Q: What are the target and the starting design?

A: The target is a ribbon-helix-helix domain-containing protein from Rhodospirillales, possibly just one domain of it, and the binder is a nanobody, numbered sequentially along its chain.

Target: MLKIVCGEKPLSHRFQNIQSRLQSRNVTICGHRTSLRLEGDVWSALEEICIRENKSVHAVCELIEERRVGSSRTAAVRAYILTYFRAAASESGHVQAGHGSMKQVKNQAPASDQTCVNTEIRVNL

Starting binder: EVQLVESGGGVVQPGGSLRLSCVASRIAISDAAMAWYRQTPGNQRDWLATIFSNDNTTYADSVKGRFTVSRDNAKNTVYLQMNSLRPEDTALYYCRDMYHDYWGQGTLVTVSS

Backbone model:
Amino acid sequence: MLKIVCGEKPLSHRFQNIQSRLQSRNVTICGHRTSLRLEGDVWSALEEICIRENKSVHAVCELIEERRVGSSRTAAVRAYILTYFRAAASESGHVQAGHGSMKQVKNQAPASDQTCVNTEIRVNL
Amino acid sequence: EVQLVESGGGVVQPGGSLRLSCVASRIAISDAAMAWYRQTPGNQRDWLATIFSNDNTTYADSVKGRFTVSRDNAKNTVYLQMNSLRPEDTALYYCRDMYHDYWGQGTLVTVSS
């Protein structure tokens, strides 16, 4: 029985799942409903902060607003999210995540059932 | 008034499976982040799993590989499939809307031989 091994793709597939389309959602800040436009993966990052802090999206947005100075609301939210996750970063974490290897090109074996049309790495002189 | 109603709890033997449901009313879960928690007497609610607004999922280490969160937007329902259940999974299980901070009333799961 031949098996197709097309599922062992490299780190490059992680970039195909990035959701960067802007999405508008209503949040309540200090009793006022307002709309934020953030990329899909930015919304998900904010939602993760909410889980970690045991707070709602509205509550976290309100805390960010209390500290906002001189920027748009969306810029303040994005900056807070970036700072939040960077504060947890470590050198061992970067290594475990494979950081420093974005140049890799996947080489694969042909499949037999439904052929994965494939490439070989070629070395030029 | 927004309500989240959990169901599907019950008594099951170790190694068994259950599927919990959380039906939402008066909110659409399609753009929400929804989470499952559990609570034993005298303890805080423990986070278990989240399905994010983009349908990505995350799990606590204690349930990773055994539990699966999913949703059906047409039924406005979030699910928690629980496999390989252990006695320490015995708890009251809650779903939570992370945007408006709504909680359900909980459904009891008992794992005992």

The binder's CDR2 lies against a target helix running through Asp41, Ser44, Glu47, Glu48 and Ile51, while CDR3 reaches the target's Arg25, Val57 and His58. All structures and effects here are computed, with outcomes drawn from a predicted interface score and unconfirmed by experiment. Each step is compared with the baseline, the best design so far.

Q: What do the substitutions A33H and F52H do?

A: The binder's Ala33 in CDR1 touches the target's Glu47, and Phe52 in CDR2 covers Glu47 and Glu48. The predicted effect is negative. The binder shifts to another pose, with His33 against the target's Cys30 and His52 only grazing Glu62 and Glu66. The original site may not accommodate both histidines.

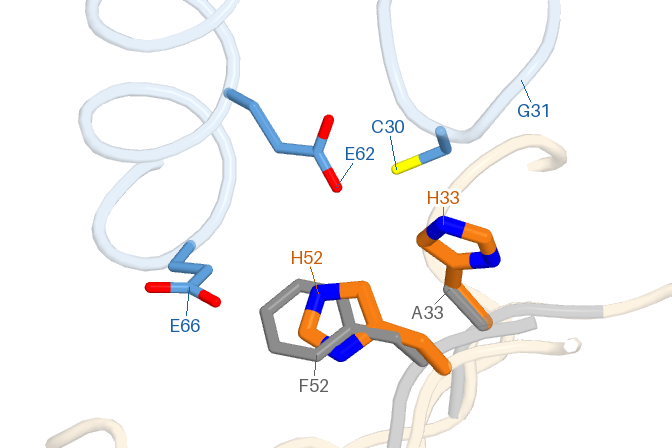
A33H and F52H near the target's Cys30, Glu62 and Glu66, with the old binder laid onto the new pose, old side chains gray, new ones orange and target residues blue. Here and below, any dashes link polar atoms that lie close in one sampled model; some don't hold up in repeat predictions, and the text doesn't count them.

Q: And Y99F, in CDR3?

A: The binder's Tyr99 hydrogen-bonds to the target's Arg25 and Glu47, rests against both and Val57, and binds His58 through its backbone. The variant is predicted to bind far worse. No reliable placement emerges, which suggests that the missing hydroxyl helps anchor the binder.

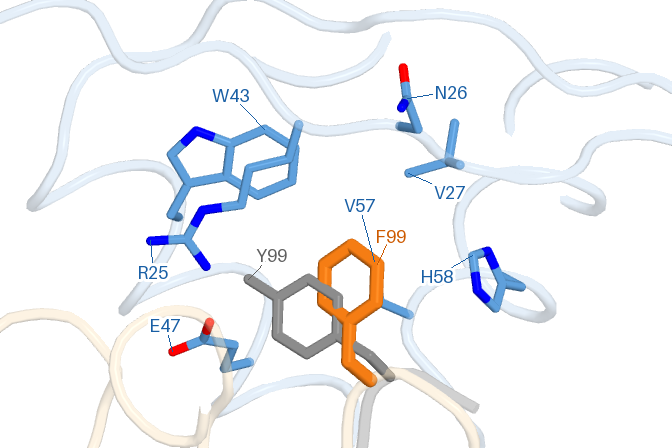
Y99F with the target's Arg25, Trp43, Glu47, Val57 and His58.

Q: What about F52L with N56R?

A: In CDR2, Phe52 lies over the target's Glu47 and Glu48, while Asn56 has no lasting contact. The pair is superior by the score and enters the baseline. Leu52 keeps those neighbors and adds Ser44, and Arg56 forms a salt bridge with the target's Asp41. Closer fit and complementary charge could each contribute.

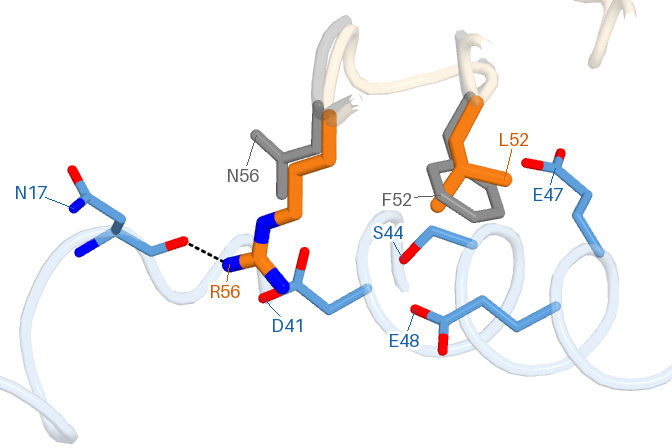
F52L and N56R with the target's Asp41, Ser44, Glu47 and Glu48.

Q: How does Y99F fare on this baseline?

A: Tyr99 has its earlier contacts and now also touches the target's Trp43. The predicted effect is strongly negative. Phe99 nestles among the target's Arg25, Val27, Trp43, Val57 and His58, but the hydrogen bonds vanish, and the binder's Leu52 leaves Glu47. The ring alone appears insufficient.

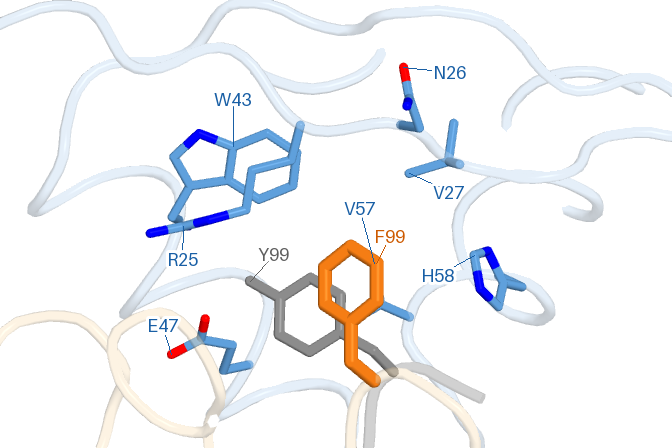
Y99F with the target's Arg25, Val27, Trp43, Glu47, Val57 and His58.

Q: What comes of T58R and H100D?

A: The binder's Thr58 in CDR2 makes no consistent contact, and His100 in CDR3 leans on the target's His58. This design is predicted to bind better, so both are carried forward. Arg58 forms a salt bridge with the target's Glu48, and Asp100 hydrogen-bonds to His58. Both look chemically well matched, though their shares cannot be separated.

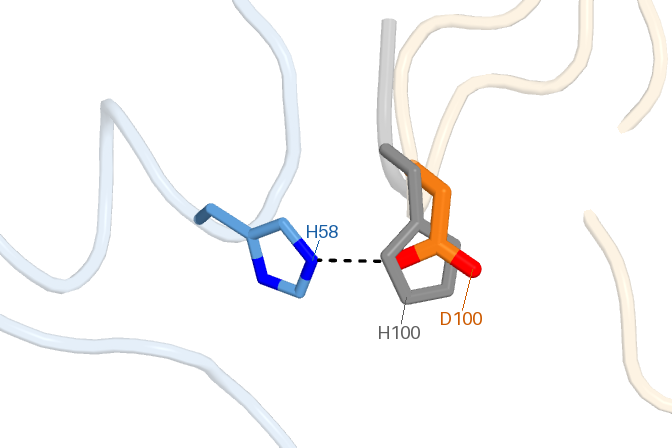
H100D beside the target's His58.

Q: And L52M together with Y99L?

A: Leu52 sits against the target's Ser44, Glu47 and Glu48, and Tyr99 links Arg25 to Glu47. The result is inferior by the score. Met52 keeps the same neighbors, but Leu99 touches only the target's Val57, making the lost tyrosine the likelier cause, even though the binder's Asn54 gains contact with Gln19.

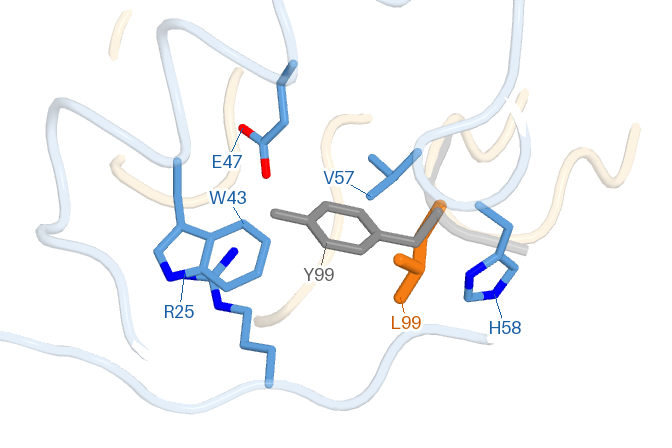
Y99L with the target's Arg25, Trp43, Glu47, Val57 and His58.

Q: What happens with R56N and D100Y?

A: Arg56 pairs with the target's Asp41 and bonds to the Asn17 backbone, while Asp100 bonds to His58. The score is essentially unchanged, so the baseline stays. Asn56 falls out of contact, Tyr100 rests on His58, and the binder's Ser53 and Asn54 gain hydrogen bonds to Ser44. These gains may offset the losses, or the original bonds may matter little.

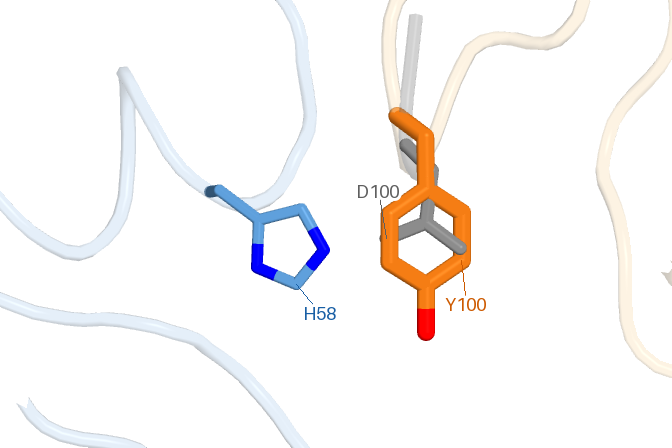
D100Y beside the target's His58.

Q: What does Y99Q do?

A: It removes the tyrosine that bonds to the target's Arg25 and Glu47 and lies against Trp43 and Val57. Binding is predicted to be worse. Gln99 retains Val57 but bonds to the target's Asn26 backbone instead. Polarity alone apparently cannot replace a hydroxyl positioned by a rigid ring.

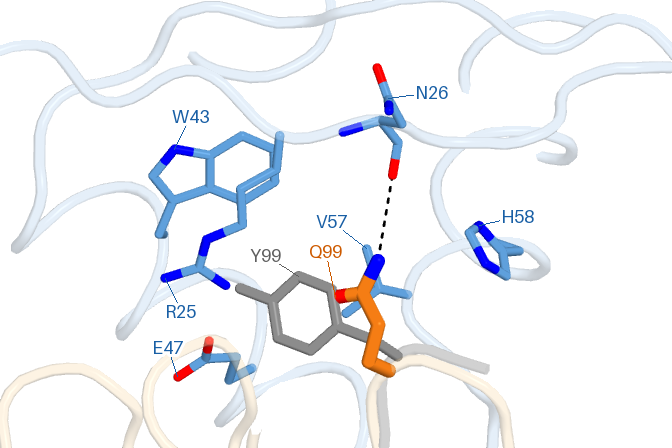
Y99Q with the target's Arg25, Asn26, Trp43, Glu47 and Val57.

Q: How about S53L and N54T, in CDR2?

A: Ser53 hydrogen-bonds to the target's Arg25 and Glu47, and the binder's Asn54 to Asp41 and Ser44. By the score, the variant is far inferior. The prediction cannot settle on a docked position. Leucine has no hydroxyl and threonine has less reach than asparagine, so either could disrupt this polar network.

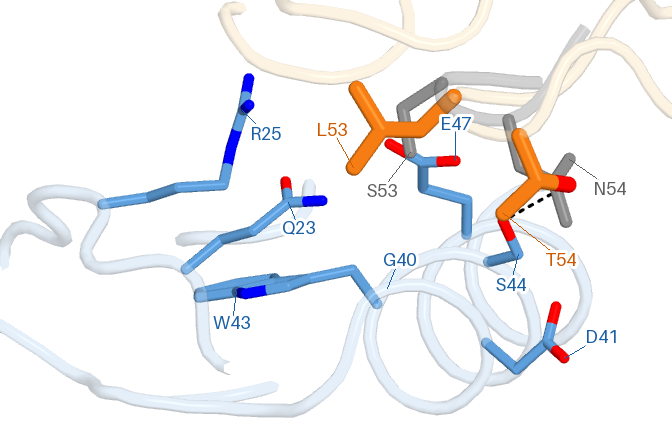
S53L and N54T with the target's Arg25, Asp41, Ser44 and Glu47.

Q: And T50V?

A: The binder's Thr50 in CDR2 touches the target's Ile51. The predicted effect is positive, and Val50 joins the baseline. The contact remains, with a methyl in place of a hydroxyl at nearly the same size. That probably suits the nonpolar isoleucine, which the binder's Trp47 and Met98 also cover.

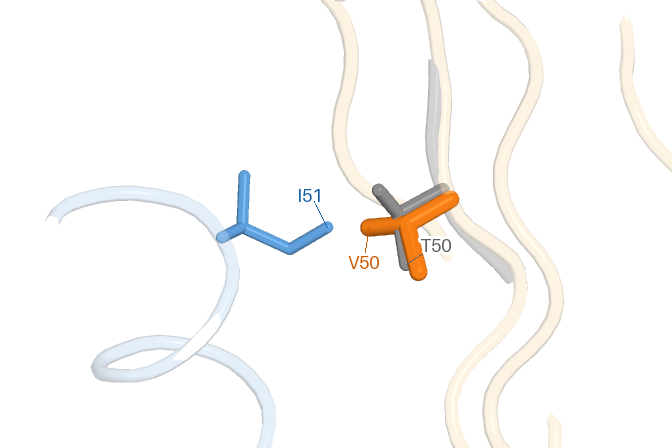
T50V beside the target's Ile51.

Q: What about A28T with D55G?

A: Neither Ala28 in CDR1 nor Asp55 in CDR2 engages the target consistently. The predicted effect is neutral, and neither substitution is kept. The new residues also stay clear, while the binder's Ser53 and Asn54 gain hydrogen bonds to Ser44, and Asn54 to Gln19, without evident benefit.

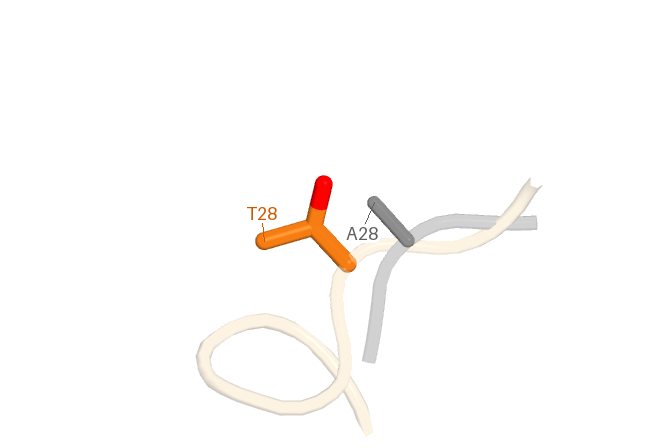
A28T, with no target residue close enough to draw.

Q: What follows from S53T and R96D?

A: Ser53 bonds to the target's Arg25 and Glu47, and Arg96 in CDR3 bonds to the target's Asn54. The design is predicted to bind much worse. Thr53 preserves serine's bonds and adds contacts, including Trp43, whereas Asp96 finds no partner. The binder's Met98, Asp100 and Asp101 also lose the target's Cys50, His58 and Ser56, respectively. This points toward the charge reversal unsettling CDR3, without isolating it.

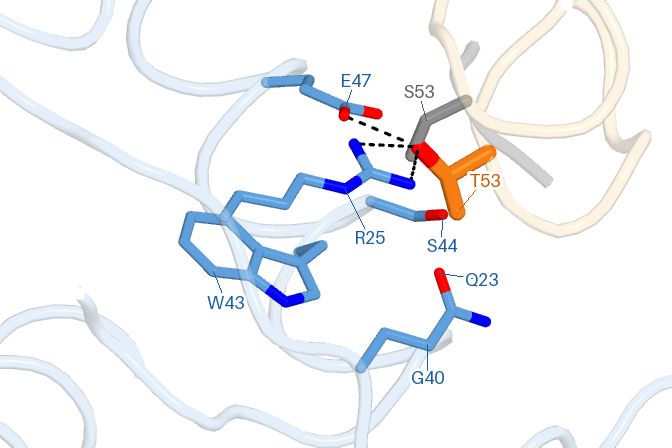
S53T with the target's Arg25, Trp43, Ser44 and Glu47.

Q: And A33I with R56D?

A: Ala33 touches the target's Glu47, while Arg56 engages Asn17 and Asp41. The predicted effect is sharply negative. Ile33 still meets Glu47, but Asp56 disengages. Despite new contacts elsewhere, the binder's Leu52 loses Ser44 and Glu48, and its Asn54 loses Asp41. Asparagine at 56 is tolerated alongside D100Y, so repulsion from Asp41 or crowding by Ile33 seems likelier than the missing salt bridge alone.

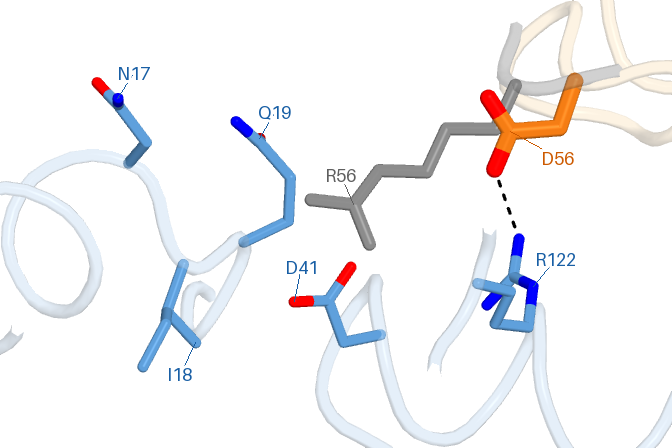
R56D with the target's Asn17, Gln19 and Asp41.

Q: How do A33H and L52Y fare?

A: Ala33 and Leu52 both meet the target's Glu47, with Leu52 also spanning Ser44 and Glu48. This pair is markedly inferior by the score. No dependable arrangement is found. Enlarging both residues may crowd the helix, and His33 is also present in the earlier variant that shifts pose.

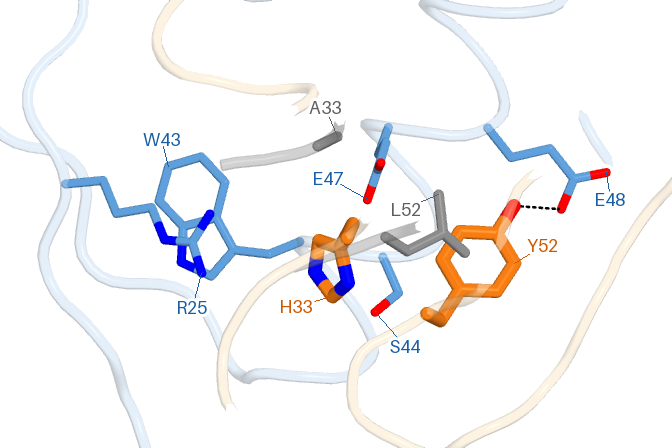
A33H and L52Y with the target's Ser44, Glu47 and Glu48.

Q: What about V50T with T57L?

A: The binder's Val50 touches the target's Ile51, and its Thr57 in CDR2 has no regular partner. The variant is predicted to bind worse. Thr50 still touches Ile51 and Leu57 stays away from the target. This fits a preference for nonpolar contact at 50, although Leu57 may contribute.

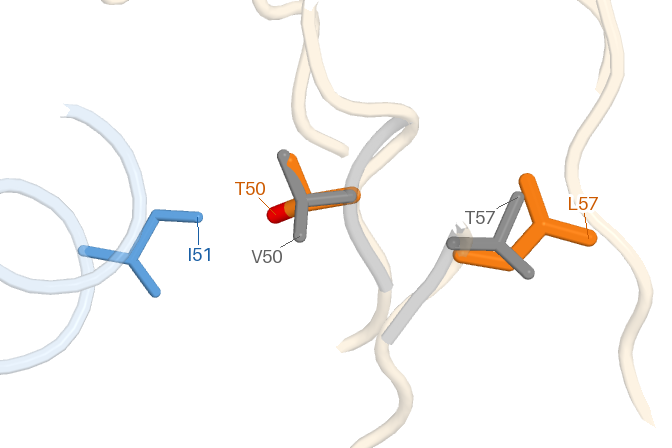
V50T and T57L with the target's Ile51.

Q: And D55G by itself?

A: The binder's Asp55 makes no sustained contact with the target. The score hardly moves, and the baseline stands. Gly55 makes none either, though the neighboring Asn54 gains backbone bonds to the target's Gln19 and Ser44. Extra contacts need not improve a prediction.

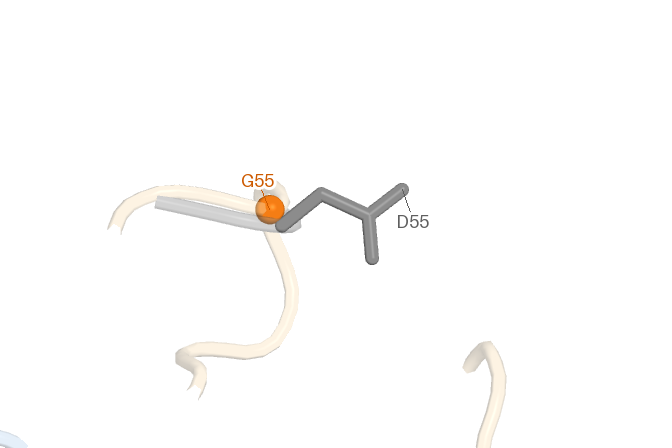
D55G, with no target residue close enough to draw.

Q: What do M98W and Y99V do?

A: Met98 in CDR3 covers the target's Cys50 and Ile51 and pairs backbone to backbone with Val57, while Tyr99 links Arg25 and Glu47. Much worse binding is predicted. Trp98 keeps methionine's contacts and reaches the target's Asn54 and Lys55, but Val99 retains only the backbone bond to His58, and the binder's Trp47 leaves Ile51. Losing tyrosine probably hurts, and tryptophan's bulk may too.

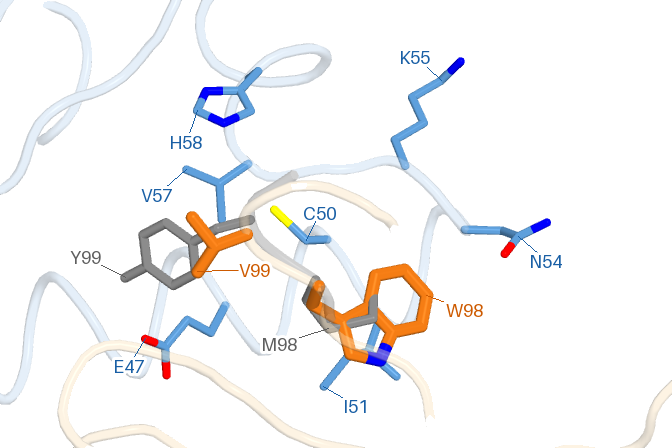
M98W and Y99V with the target's Glu47, Cys50, Ile51, Asn54, Lys55, Val57 and His58.

Q: And R96Q?

A: The binder's Arg96 hydrogen-bonds to the target's Asn54. The predicted effect is heavily negative. Gln96 loses that contact, the binder's Ser53 and Tyr99 lose their bonds to Arg25, and Asp100 loses His58. Since this substitution comes alone, arginine's length or charge seems to support the wider interface.

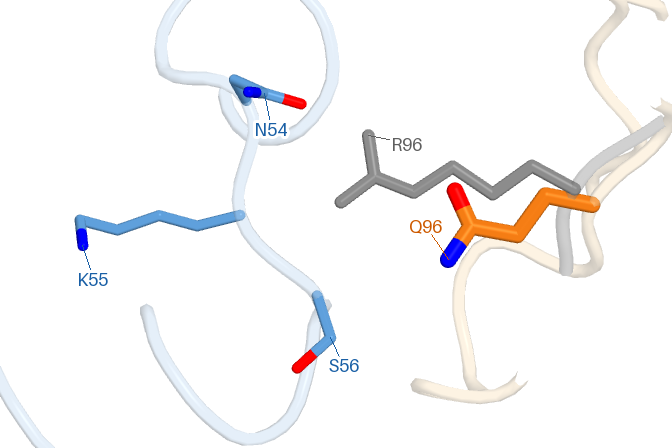
R96Q with the target's Asn54, Lys55 and Ser56.

Q: What about A28T by itself?

A: The binder's Ala28 lies outside the interface. The two designs are about level by the score, so alanine stays. Thr28 is likewise out of contact, which probably explains the indifference.

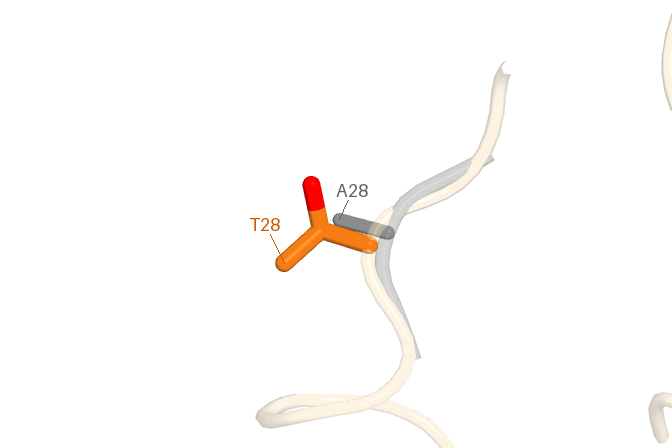
A28T, with no target residue close enough to draw.

Q: Which design comes out best?

A: The one carrying T50V, F52L, N56R, T58R and H100D. It is predicted to bind far better than the start, with a confidently modelled interface.

Final binder: EVQLVESGGGVVQPGGSLRLSCVASRIAISDAAMAWYRQTPGNQRDWLAVILSNDRTRYADSVKGRFTVSRDNAKNTVYLQMNSLRPEDTALYYCRDMYDDYWGQGTLVTVSS

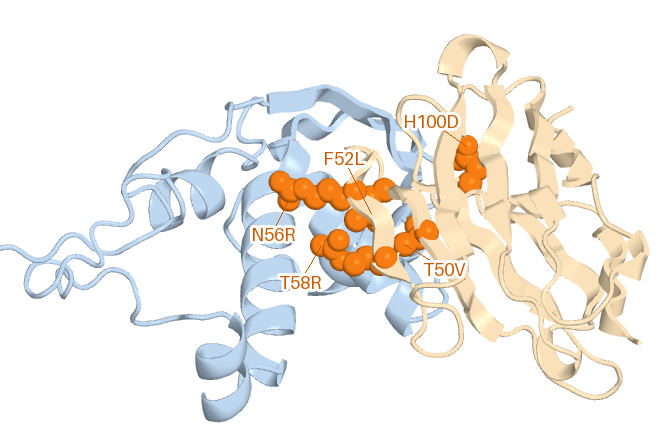
The whole final complex, with the target pale blue, the binder pale orange and side chains that differ from the start as orange spheres.

Q: What does this target want from a binder?

A: The predictions favor a polar core around the target's Arg25 and Glu47, held by the binder's Tyr99 and Ser53, with the binder's Asn54 bonding to Asp41 and Ser44. Tyr99 appears to need both ring and hydroxyl, and Arg96, reaching the target's Asn54, is also worth preserving. Around the target's Ile51 they favor nonpolar side chains: Val50 alongside Trp47 and Met98.

With less certainty, since these substitutions come in pairs, they favor Leu52 against the helix, arginines at 56 and 58 facing the target's Asp41 and Glu48, and Asp100 beside His58. The binder's positions 28 and 55 tolerate the changes tried. The predictions argue against replacing Tyr99 or Arg96 and, more tentatively, against enlarging Ala33, putting leucine at 53, or placing an acidic side chain at 56 near the target's Asp41.